# Antibody variants against a Bacillaceae helix-turn-helix protein

A tyrosine near the C terminus sat at the heart of the binding site on the target, a helix-turn-helix domain-containing protein from Bacillaceae.

Target sequence: MDLETVSFAEKIKKIRSERNETQRQFGLVTGFSSSYICKLEKGKANPSHSSLVKLSEKLNLPPAYFF

Starting antibody Fv: VH: EVQLVQSGAEVKKPGESLKISCKGSGYTFTSSVIGWVRQMPGKGLEWMGDIVIKTSFAYYSEKFKVQVTISADKSISTAYLQWSSLKASDTAMYYCARLLSLWRLAYAYWGQGTLVTVSS VL: DIVMTQTPLSLSVTPGQPASISCRSSQSLRPTLFLTNLHWYLQKPGQSPQLLIYEVSKRFEGVPDRFSGSGSGTDFTLKISRVEAEDVGVYYCMQGNLLPLTFGQGTKVEIK

Modelled complex:
């Protein structure tokens, strides 16, 4: 699998799927609304640098995954 | 050929500042993540922190977060590890290393190491 | 923090014989983005660490096929099918799944 071509939207959806969480549950963990999570997963949002940092911190994942 | 070349060995006294360097070549520097790993004399490897070069965002092990600063200068393809006030307990070998890719968090390429000796 | 525990901490091997090193994580290293970031490094005497195996079982470029990795969950193994003199050094496992990134304490391999 060539992960260099995986979009941010795909990464977020896959991470949530690996956690077996709904968009609502994922929103509670990450501090974002379920509607915002939905937009992220559809590629309809352009998250700020601070949102990416928050996401990595809330998920305890290396920020390298998102940048 | 990917290469990481570190600055030379340092002998310092407690309280002095220090900035050591790691220069990358043979790849697109701005597409990389550079990490710093400490090895105290006779001990194992400890992750200190990484910097995502594209964004200049550094993140740290909690143990090292307030003790060091990780930075980079993209114009000269160089990452840095910096202390404002060295302690004798900072005596160690310091390696820089480049991740294989952004999501393969394996350190694939390593610098030769910089020995830092801090003694009164 | 995920603690990585290696066993044995030291082993002495007759040349040409197999060697096996175990690495256990304090919690399951579940795949992230289809990857298990469990990696193995060798530090030969007087040298920088070098990557041997990444993502549990993938050999890095230039690594001989006598090195193999396996495992899942919390239990991971590095095997050397026939130990050679050049394989002497300290072997480290490392997890890259969650911050902070953590190494095992190391396994020193010697020739007897």
């Amino acid at each position: 699998m060539d992960l260099e071509t995986v979009s941010f939207a795909e990464k977020i959806k896959k991470i949530r799927s690996e956690r077996n969480e709904t968009q609502r549950q994922f929103g509670l963990v990450t501090g974002f609304s379920s509607s915002y999570i939905c937009k992220l997963e559809k590629g309809k949002a352009n998250p700020s640098h601070s949102s990416l940092v928050k996401l990595s911190e809330k998920l305890n994942l290396p920020p390298a995954y998102f940048f | 050929e990917v290469q990481l070349v570190q600055s030379g060995a340092e002998v310092k006294k407690p309280g002095e500042s220090l900035k050591i360097s790691c220069k990358g070549s043979g790849y697109t520097f701005t597409s990389s993540v550079i990490g710093w790993v400490r090895q105290m004399p006779g001990k194992g490897l400890e992750w200190m922190g990484d910097i995502v070069i594209k964004t200049s965002f550094a993140y740290y092990s909690e143990k090292f977060k307030v003790q060091v600063t990780i930075s980079a200068d993209k114009s000269i393809s160089t990452a840095y590890l910096q202390w404002s006030s060295l302690k004798a307990s900072d005596t160690a070998m310091y390696y820089c290393a480049r991740l294989l890719s952004l999501w393969r968090l394996a350190y694939a390429y390593w610098g030769q190491g910089t020995l830092v000796t801090v003694s009164s | 923090d995920i603690v990585m525990t290696q066993t044995p901490l030291s082993l002495s091997v007759t040349p040409g014989q197999p060697a096996s090193i175990s690495c256990r994580s304090s919690q399951s290293l579940r795949p992230t983005l289809f990857l298990t970031n469990l990696h193995w490094y060798l530090q030969k005497p007087g040298q920088s660490p070098q990557l041997l195996i990444y993502e549990v079982s993938k050999r890095f470029e230039g690594v001989p096929d006598r090195f193999s990795g396996s495992g899942s969950g919390t239990d991971f193994t590095l095997k050397i099918s026939r130990v050679e003199a050049e394989d002497v050094g300290v072997y480290y496992c490392m997890q890259g799944n969650l911050l902070p990134l953590t190494f095992g304490q190391g396994t020193k391999v010697e020739i007897k």

All structures and binding changes were predicted by computation, not measured. Numbering runs sequentially along each chain. Antibody residues are marked heavy or light, and all others belong to the target.

At the start, that tyrosine, Tyr65, met both heavy CDR3 and light CDR1. Light CDR1 also reached the helix bearing Lys11 and Glu18, heavy CDR2 covered Val53, Pro63 and Phe67, and light CDR3 lay along Asn60 to Pro62. Each step modified the best design so far, called the baseline.

## Step 1

According to the structural model, phenylalanine in place of light Leu35 and isoleucine in place of light Leu99 left binding about the same. Light Phe35 still touched Leu3. Light Ile99 lost Leu61 but kept Pro62 and the hydrogen bonds to Asn60, which relied on the antibody's backbone. Neither mutation was kept.

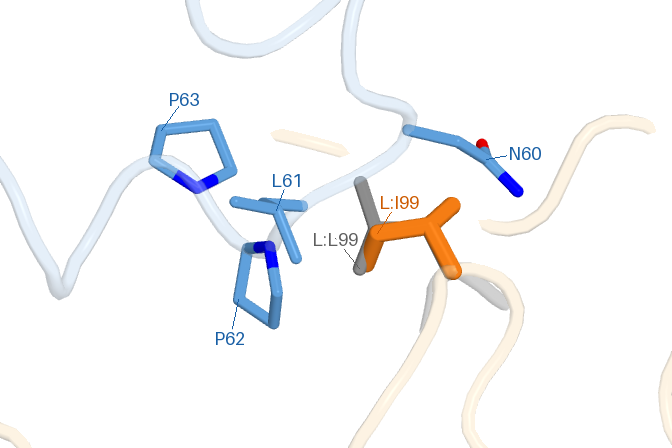
Isoleucine (orange) in place of light Leu99 (gray), beside target Asn60 to Pro63 (blue). The close-ups each come from a single predicted structure, whose polar contacts are dashed; the text goes by what most predictions agree on, which may be fewer bonds.

## Step 2

Applied to the baseline, isoleucine in place of heavy Val52 and glycine in place of heavy Trp103 were predicted to favor binding. Heavy Ile52 rested on Pro63 and Phe67, where valine had hardly reached the target. Glycine gave up the tryptophan's packing against Leu3, Glu4, Lys11 and Tyr65, while heavy Arg104 gained a hydrogen bond to the Met1 backbone. Better filling in one loop or less crowding in the other may have helped. This became the baseline.

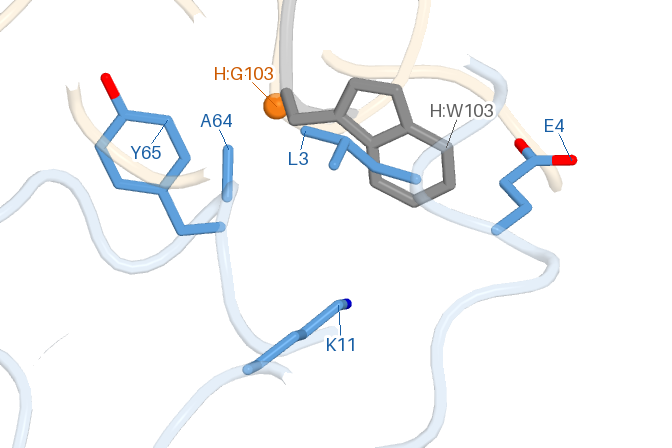
Glycine in place of heavy Trp103, near target Leu3, Glu4, Lys11 and Tyr65.

## Step 3

With methionine in place of heavy Tyr59, alanine in place of heavy Leu105 and leucine in place of light Phe34, binding was expected to be weaker than the baseline's. Methionine added contact with Glu57, but alanine no longer reached Tyr65 and light Leu34 lost Lys14. Reduced cover over Tyr65 was one plausible cause. The baseline stood.

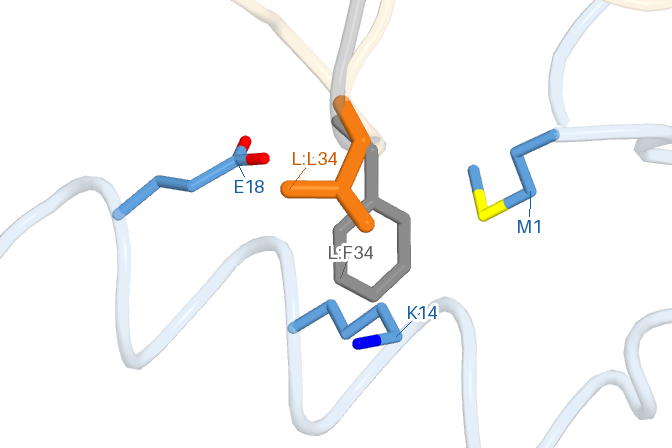
Leucine in place of light Phe34, near target Met1, Lys14 and Glu18.

## Step 4

The variant with arginine in place of heavy Phe57 and tyrosine in place of light Asn37 was expected to bind about as tightly as the baseline. Arginine kept Val53 but lost Pro63, and light Tyr37 packed against Tyr65 instead of hydrogen bonding to it. New contacts with Asn60 and Leu61 may have offset the losses. The pair was not retained.

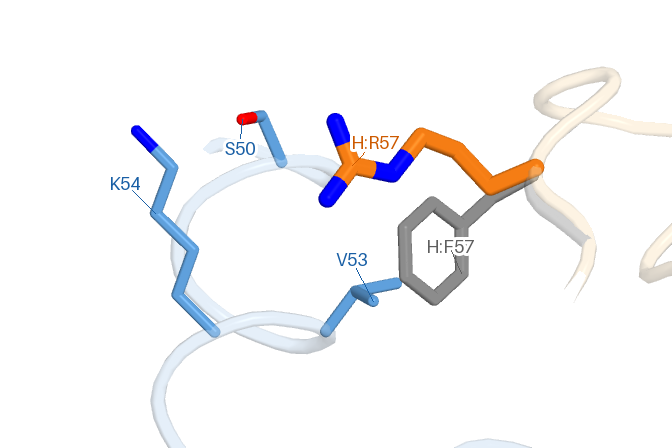
Arginine in place of heavy Phe57, with the old binder overlaid on the new pose, near target Ser50, Val53 and Lys54.

## Step 5

In the model, arginine in place of light Thr32 and tryptophan in place of light Leu101 greatly decreased binding. No reliable pose emerged, so the new contacts were unknown. The threonine had sat against Leu61 and Tyr65, and the leucine had grazed Pro62; either site may have lacked room for a much larger residue. Both mutations were dropped.

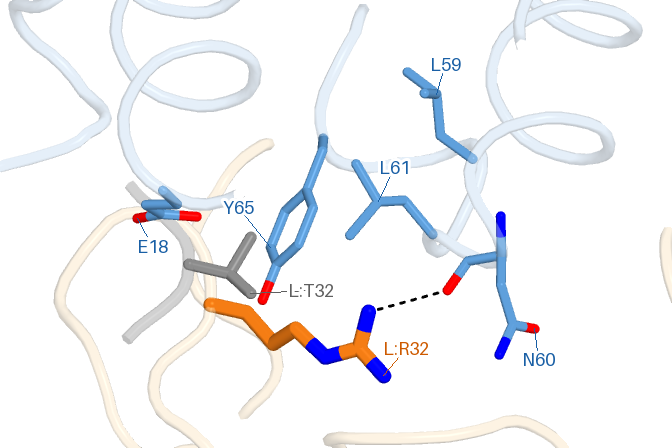
Arginine in place of light Thr32, with target Glu18, Leu61 and Tyr65.

## Step 6

Tryptophan in place of heavy Gly103 and histidine in place of light Gly96 disfavored predicted binding. Tryptophan regained Leu3, Glu4 and Lys11, but heavy Arg104 lost its bond to Met1. Histidine touched Pro62, and the glycine's backbone hydrogen bond to Tyr65 disappeared. Bulk at either position may have displaced the loops, and both glycines stayed.

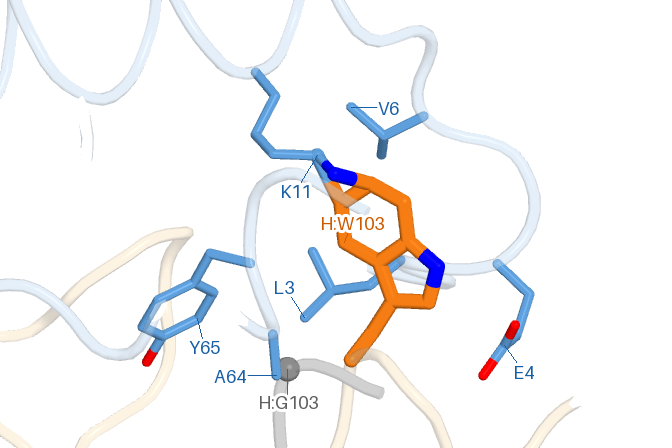
Tryptophan in place of heavy Gly103, near target Leu3, Glu4 and Lys11.

## Step 7

For isoleucine in place of heavy Thr55, tyrosine in place of heavy Phe57 and valine in place of light Thr32, expected binding was far stronger than the baseline's. The tyrosine kept Val53 and gained a hydrogen bond to Glu57, which a phenylalanine ring cannot supply. Heavy Ile55 still met His49 and Phe67, and light Val32 still met Leu61 and Tyr65. These largely nonpolar patches probably suited hydrocarbon better than threonine's hydroxyl. All three were carried forward, their individual shares unresolved.

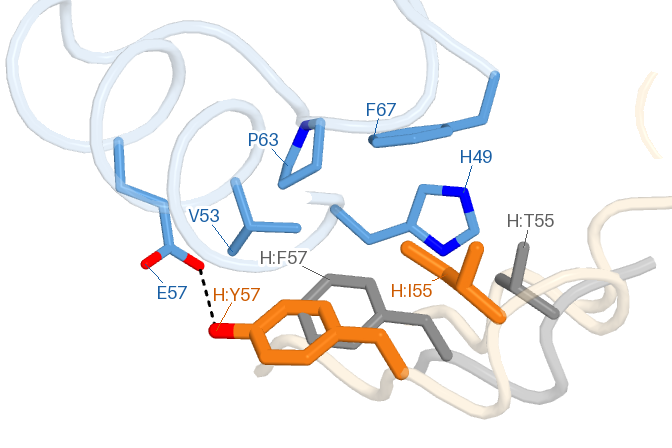
Tyrosine in place of heavy Phe57 and isoleucine in place of heavy Thr55, near target His49, Val53, Glu57 and Phe67.

## Step 8

Given phenylalanine in place of heavy Tyr59 and glycine in place of light Phe34, the antibody was expected to bind more tightly. Heavy Phe59 stayed on Pro62 and Pro63, packing that needed no hydroxyl. Light Gly34 shed contacts with Met1 and Lys14 but kept its backbone bond to Glu18. Heavy Tyr57 now reached Pro63 and heavy Leu105 reached Ala64, suggesting a closer fit. Both mutations joined the baseline.

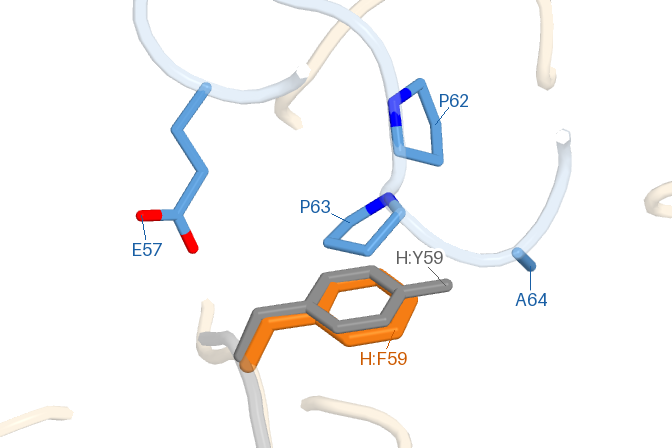
Phenylalanine in place of heavy Tyr59, near target Pro62 and Pro63.

## Step 9

According to the model, tyrosine in place of heavy Leu105 and isoleucine in place of light Leu98 decreased binding. Both positions kept their partners, so their own contacts did not explain it. Nearby, heavy Gly103 lost a backbone bond to Ala64 and heavy Leu102 lost Leu3 and Phe66, perhaps because the larger ring shifted heavy CDR3. The baseline held.

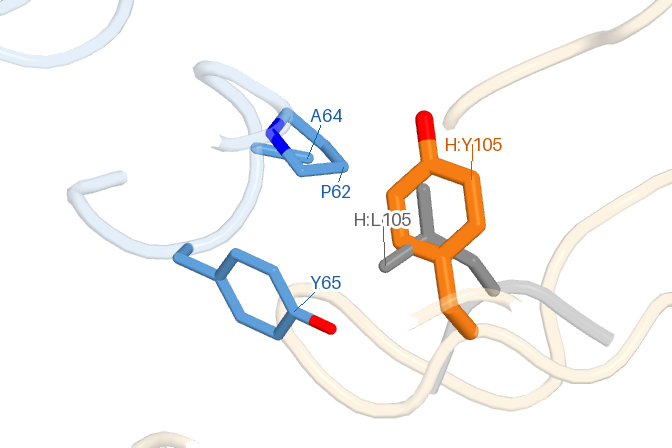
Tyrosine in place of heavy Leu105, near target Pro62, Ala64 and Tyr65.

## Step 10

Applied together, glutamine in place of heavy Tyr57 and valine in place of heavy Leu105 strongly disfavored modelled binding. Glutamine kept Val53 but neither Pro63 nor the Glu57 hydrogen bond, and the shorter valine lost Ala64. Polarity alone apparently could not replace the tyrosine's reach and flat face. The pair was discarded.

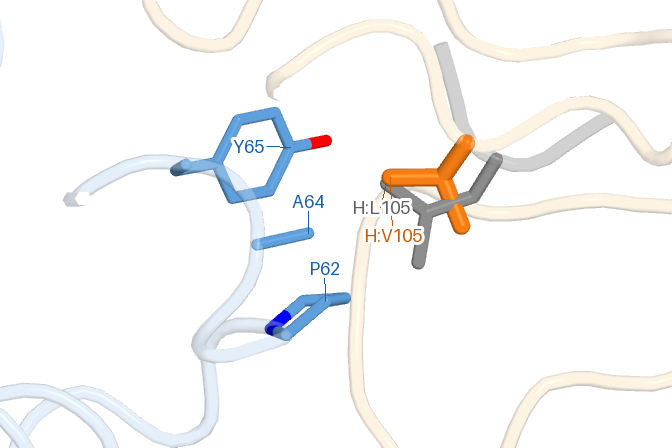
Valine in place of heavy Leu105, near target Pro62, Ala64 and Tyr65.

## Step 11

With valine in place of heavy Ile55 and isoleucine in place of light Val32, predicted binding was weaker than the baseline's. Each kept its partners, yet heavy Tyr57 lost its bond to Glu57 and heavy Leu102 left Leu3 and Phe66. One carbon more or less may have altered how the loops sat. Neither mutation was adopted.

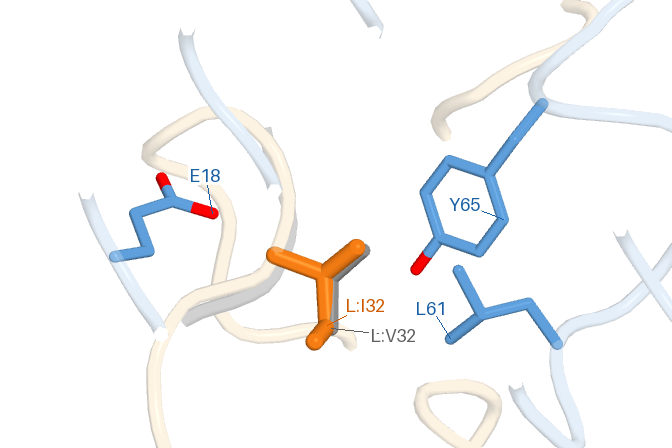
Isoleucine in place of light Val32, near target Glu18, Leu61 and Tyr65.

## Step 12

The variant with asparagine in place of heavy Tyr57 and tyrosine in place of light Asn37 was expected to bind far more weakly. Heavy Asn57 lost Pro63 and the Glu57 bond, while light Tyr37 again traded a hydrogen bond for packing. That light mutation had been tolerated in step 4, which pointed toward the heavy one, although the backgrounds differed. The baseline was unchanged.

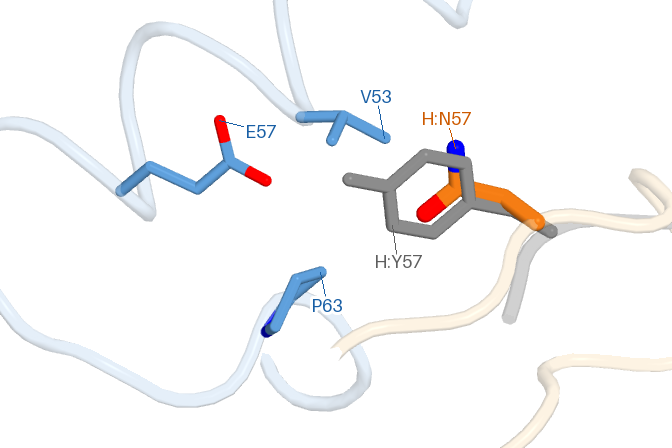
Asparagine in place of heavy Tyr57, near target Val53, Glu57 and Pro63.

## Step 13

Methionine in place of light Leu33 and serine in place of light Leu35 sharply decreased computed binding. Light Leu33 had bridged Leu3, Lys11, Lys14, Ile15 and Tyr65; methionine lost Lys14 and Tyr65. The small, polar serine gave up Leu3 and found no lasting partner. Thinner hydrophobic cover was the likely cost, and both leucines stayed.

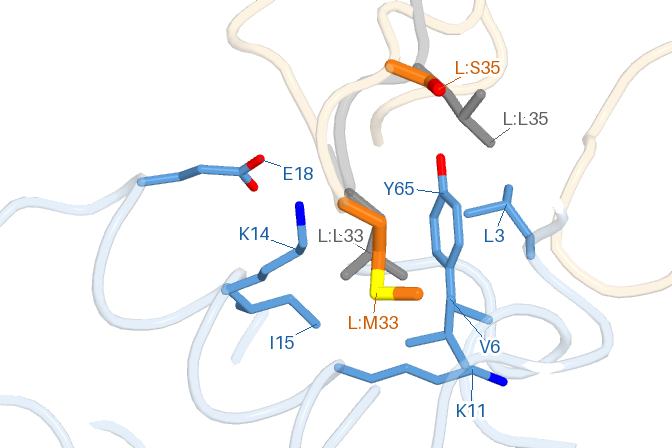
Methionine in place of light Leu33 and serine in place of light Leu35, near target Leu3, Lys14, Ile15 and Tyr65.

## Step 14

On the baseline, tyrosine in place of light Asn97 and aspartate in place of light Leu98 were predicted to disfavor binding. Aspartate gained a hydrogen bond to Asn60, but light Leu99 lost both backbone bonds to that residue, and light Tyr97 lacked the earlier backbone bond to Tyr65. The new bond seemed poor compensation, and the pair was set aside.

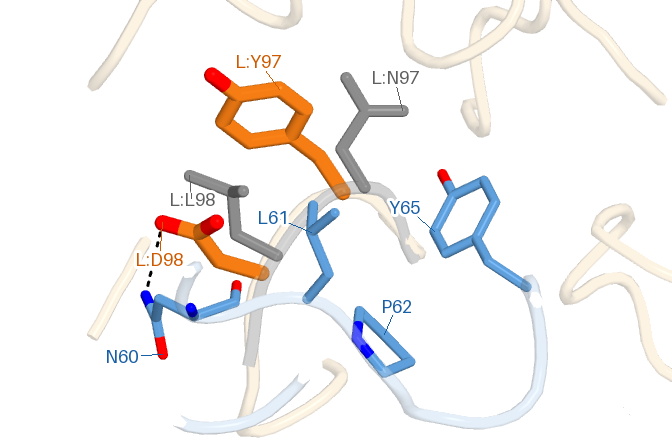
Tyrosine in place of light Asn97 and aspartate in place of light Leu98, near target Asn60, Pro62 and Tyr65.

## Step 15

For asparagine in place of heavy Ile55 and valine in place of light Pro31, expected binding was far weaker than the baseline's. Asparagine kept Phe67 but lost His49, and the bond from heavy Tyr57 to Glu57 vanished. A polar amide probably suited this patch poorly. Light Val31, like the proline, only brushed Glu18, though it may have loosened the loop. Neither was kept.

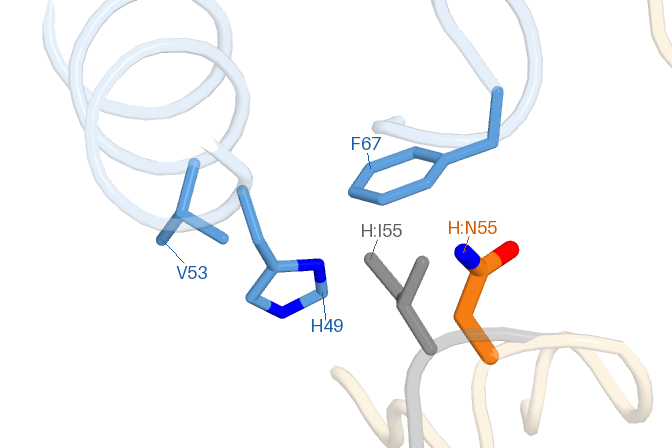
Asparagine in place of heavy Ile55, near target His49, Val53 and Phe67.

## Step 16

With asparagine in place of heavy Ile55 and isoleucine in place of light Leu33, the antibody was expected to bind much more weakly. Light Ile33 exchanged Lys14 for Met1, while the losses at His49 and Glu57 recurred. The repetition implicated heavy Asn55 without isolating it. The baseline remained.

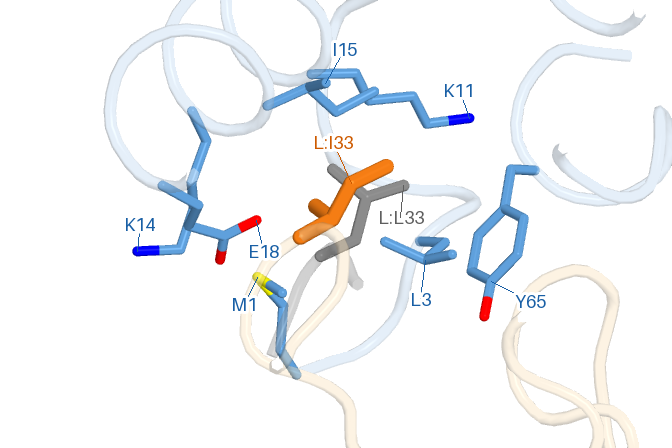
Isoleucine in place of light Leu33, near target Met1, Lys14, Ile15 and Tyr65.

## Step 17

According to the model, tyrosine in place of heavy Leu102 and aspartate in place of light Leu33 greatly decreased binding. Aspartate formed a salt bridge with Lys11 but abandoned Leu3, Lys14, Ile15 and Tyr65. Heavy Tyr102 swapped Leu3 and Glu4 for Lys11, and light Asn37 and light Gly96 lost their bonds to Tyr65. The charge pair apparently could not repay these losses, and the variant was dropped.

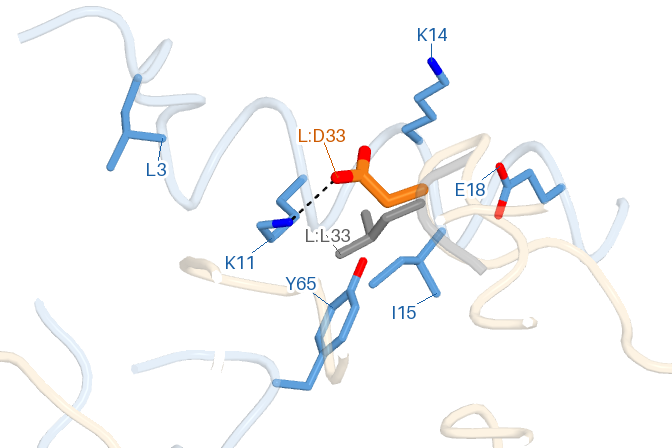
Aspartate in place of light Leu33, near target Leu3, Lys11, Ile15 and Tyr65.

## The final design and the target's preferences

The best design came from step 8: VH: EVQLVQSGAEVKKPGESLKISCKGSGYTFTSSVIGWVRQMPGKGLEWMGDIIIKISYAFYSEKFKVQVTISADKSISTAYLQWSSLKASDTAMYYCARLLSLGRLAYAYWGQGTLVTVSS VL: DIVMTQTPLSLSVTPGQPASISCRSSQSLRPVLGLTNLHWYLQKPGQSPQLLIYEVSKRFEGVPDRFSGSGSGTDFTLKISRVEAEDVGVYYCMQGNLLPLTFGQGTKVEIK

It carried Ile52, Ile55, Tyr57, Phe59 and Gly103 in the heavy chain, and Val32 and Gly34 in the light chain. Its interface was confidently modelled, and its predicted binding far exceeded the start's.

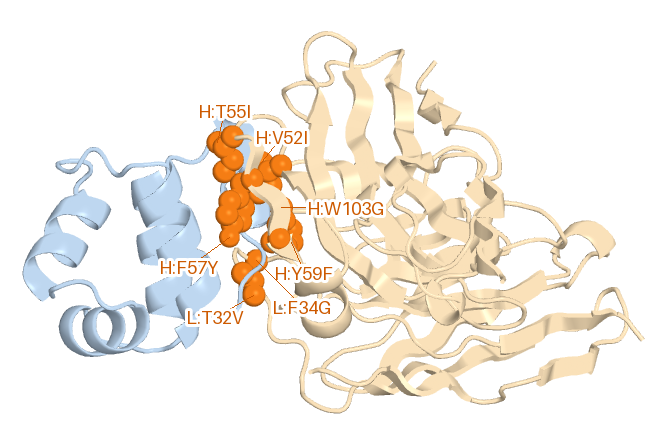
The final complex, with the target pale blue, the binder pale orange and side chains that differ from the start as orange spheres.

Because mutations came in groups, preferences at single positions remained inferences. In the heavy chain, the predictions favored isoleucines at 52 and 55 against target Phe67, tyrosine at 57 to reach target Glu57, and an aromatic ring at 59 over the two prolines. They also favored a compact glycine at heavy 103, with leucines at heavy 102 and 105. Heavy Leu102 lost contacts in many poorer variants, even when the mutations lay elsewhere.

In the light chain, the predictions favored valine at 32 and leucine at 33 around target Tyr65, and a hydrophobic residue at 35 against target Leu3. Light position 34 needed no side chain to bond with Glu18, and backbone bonds likewise tied light CDR3 to Asn60 and Tyr65.

The predictions argued against short polar residues at heavy 55 and 57 or light 33 and 35, resizing heavy Leu105, and added bulk at light 32 or 96. Overall, they favored closely fitted nonpolar side chains that left the backbone hydrogen bonds intact.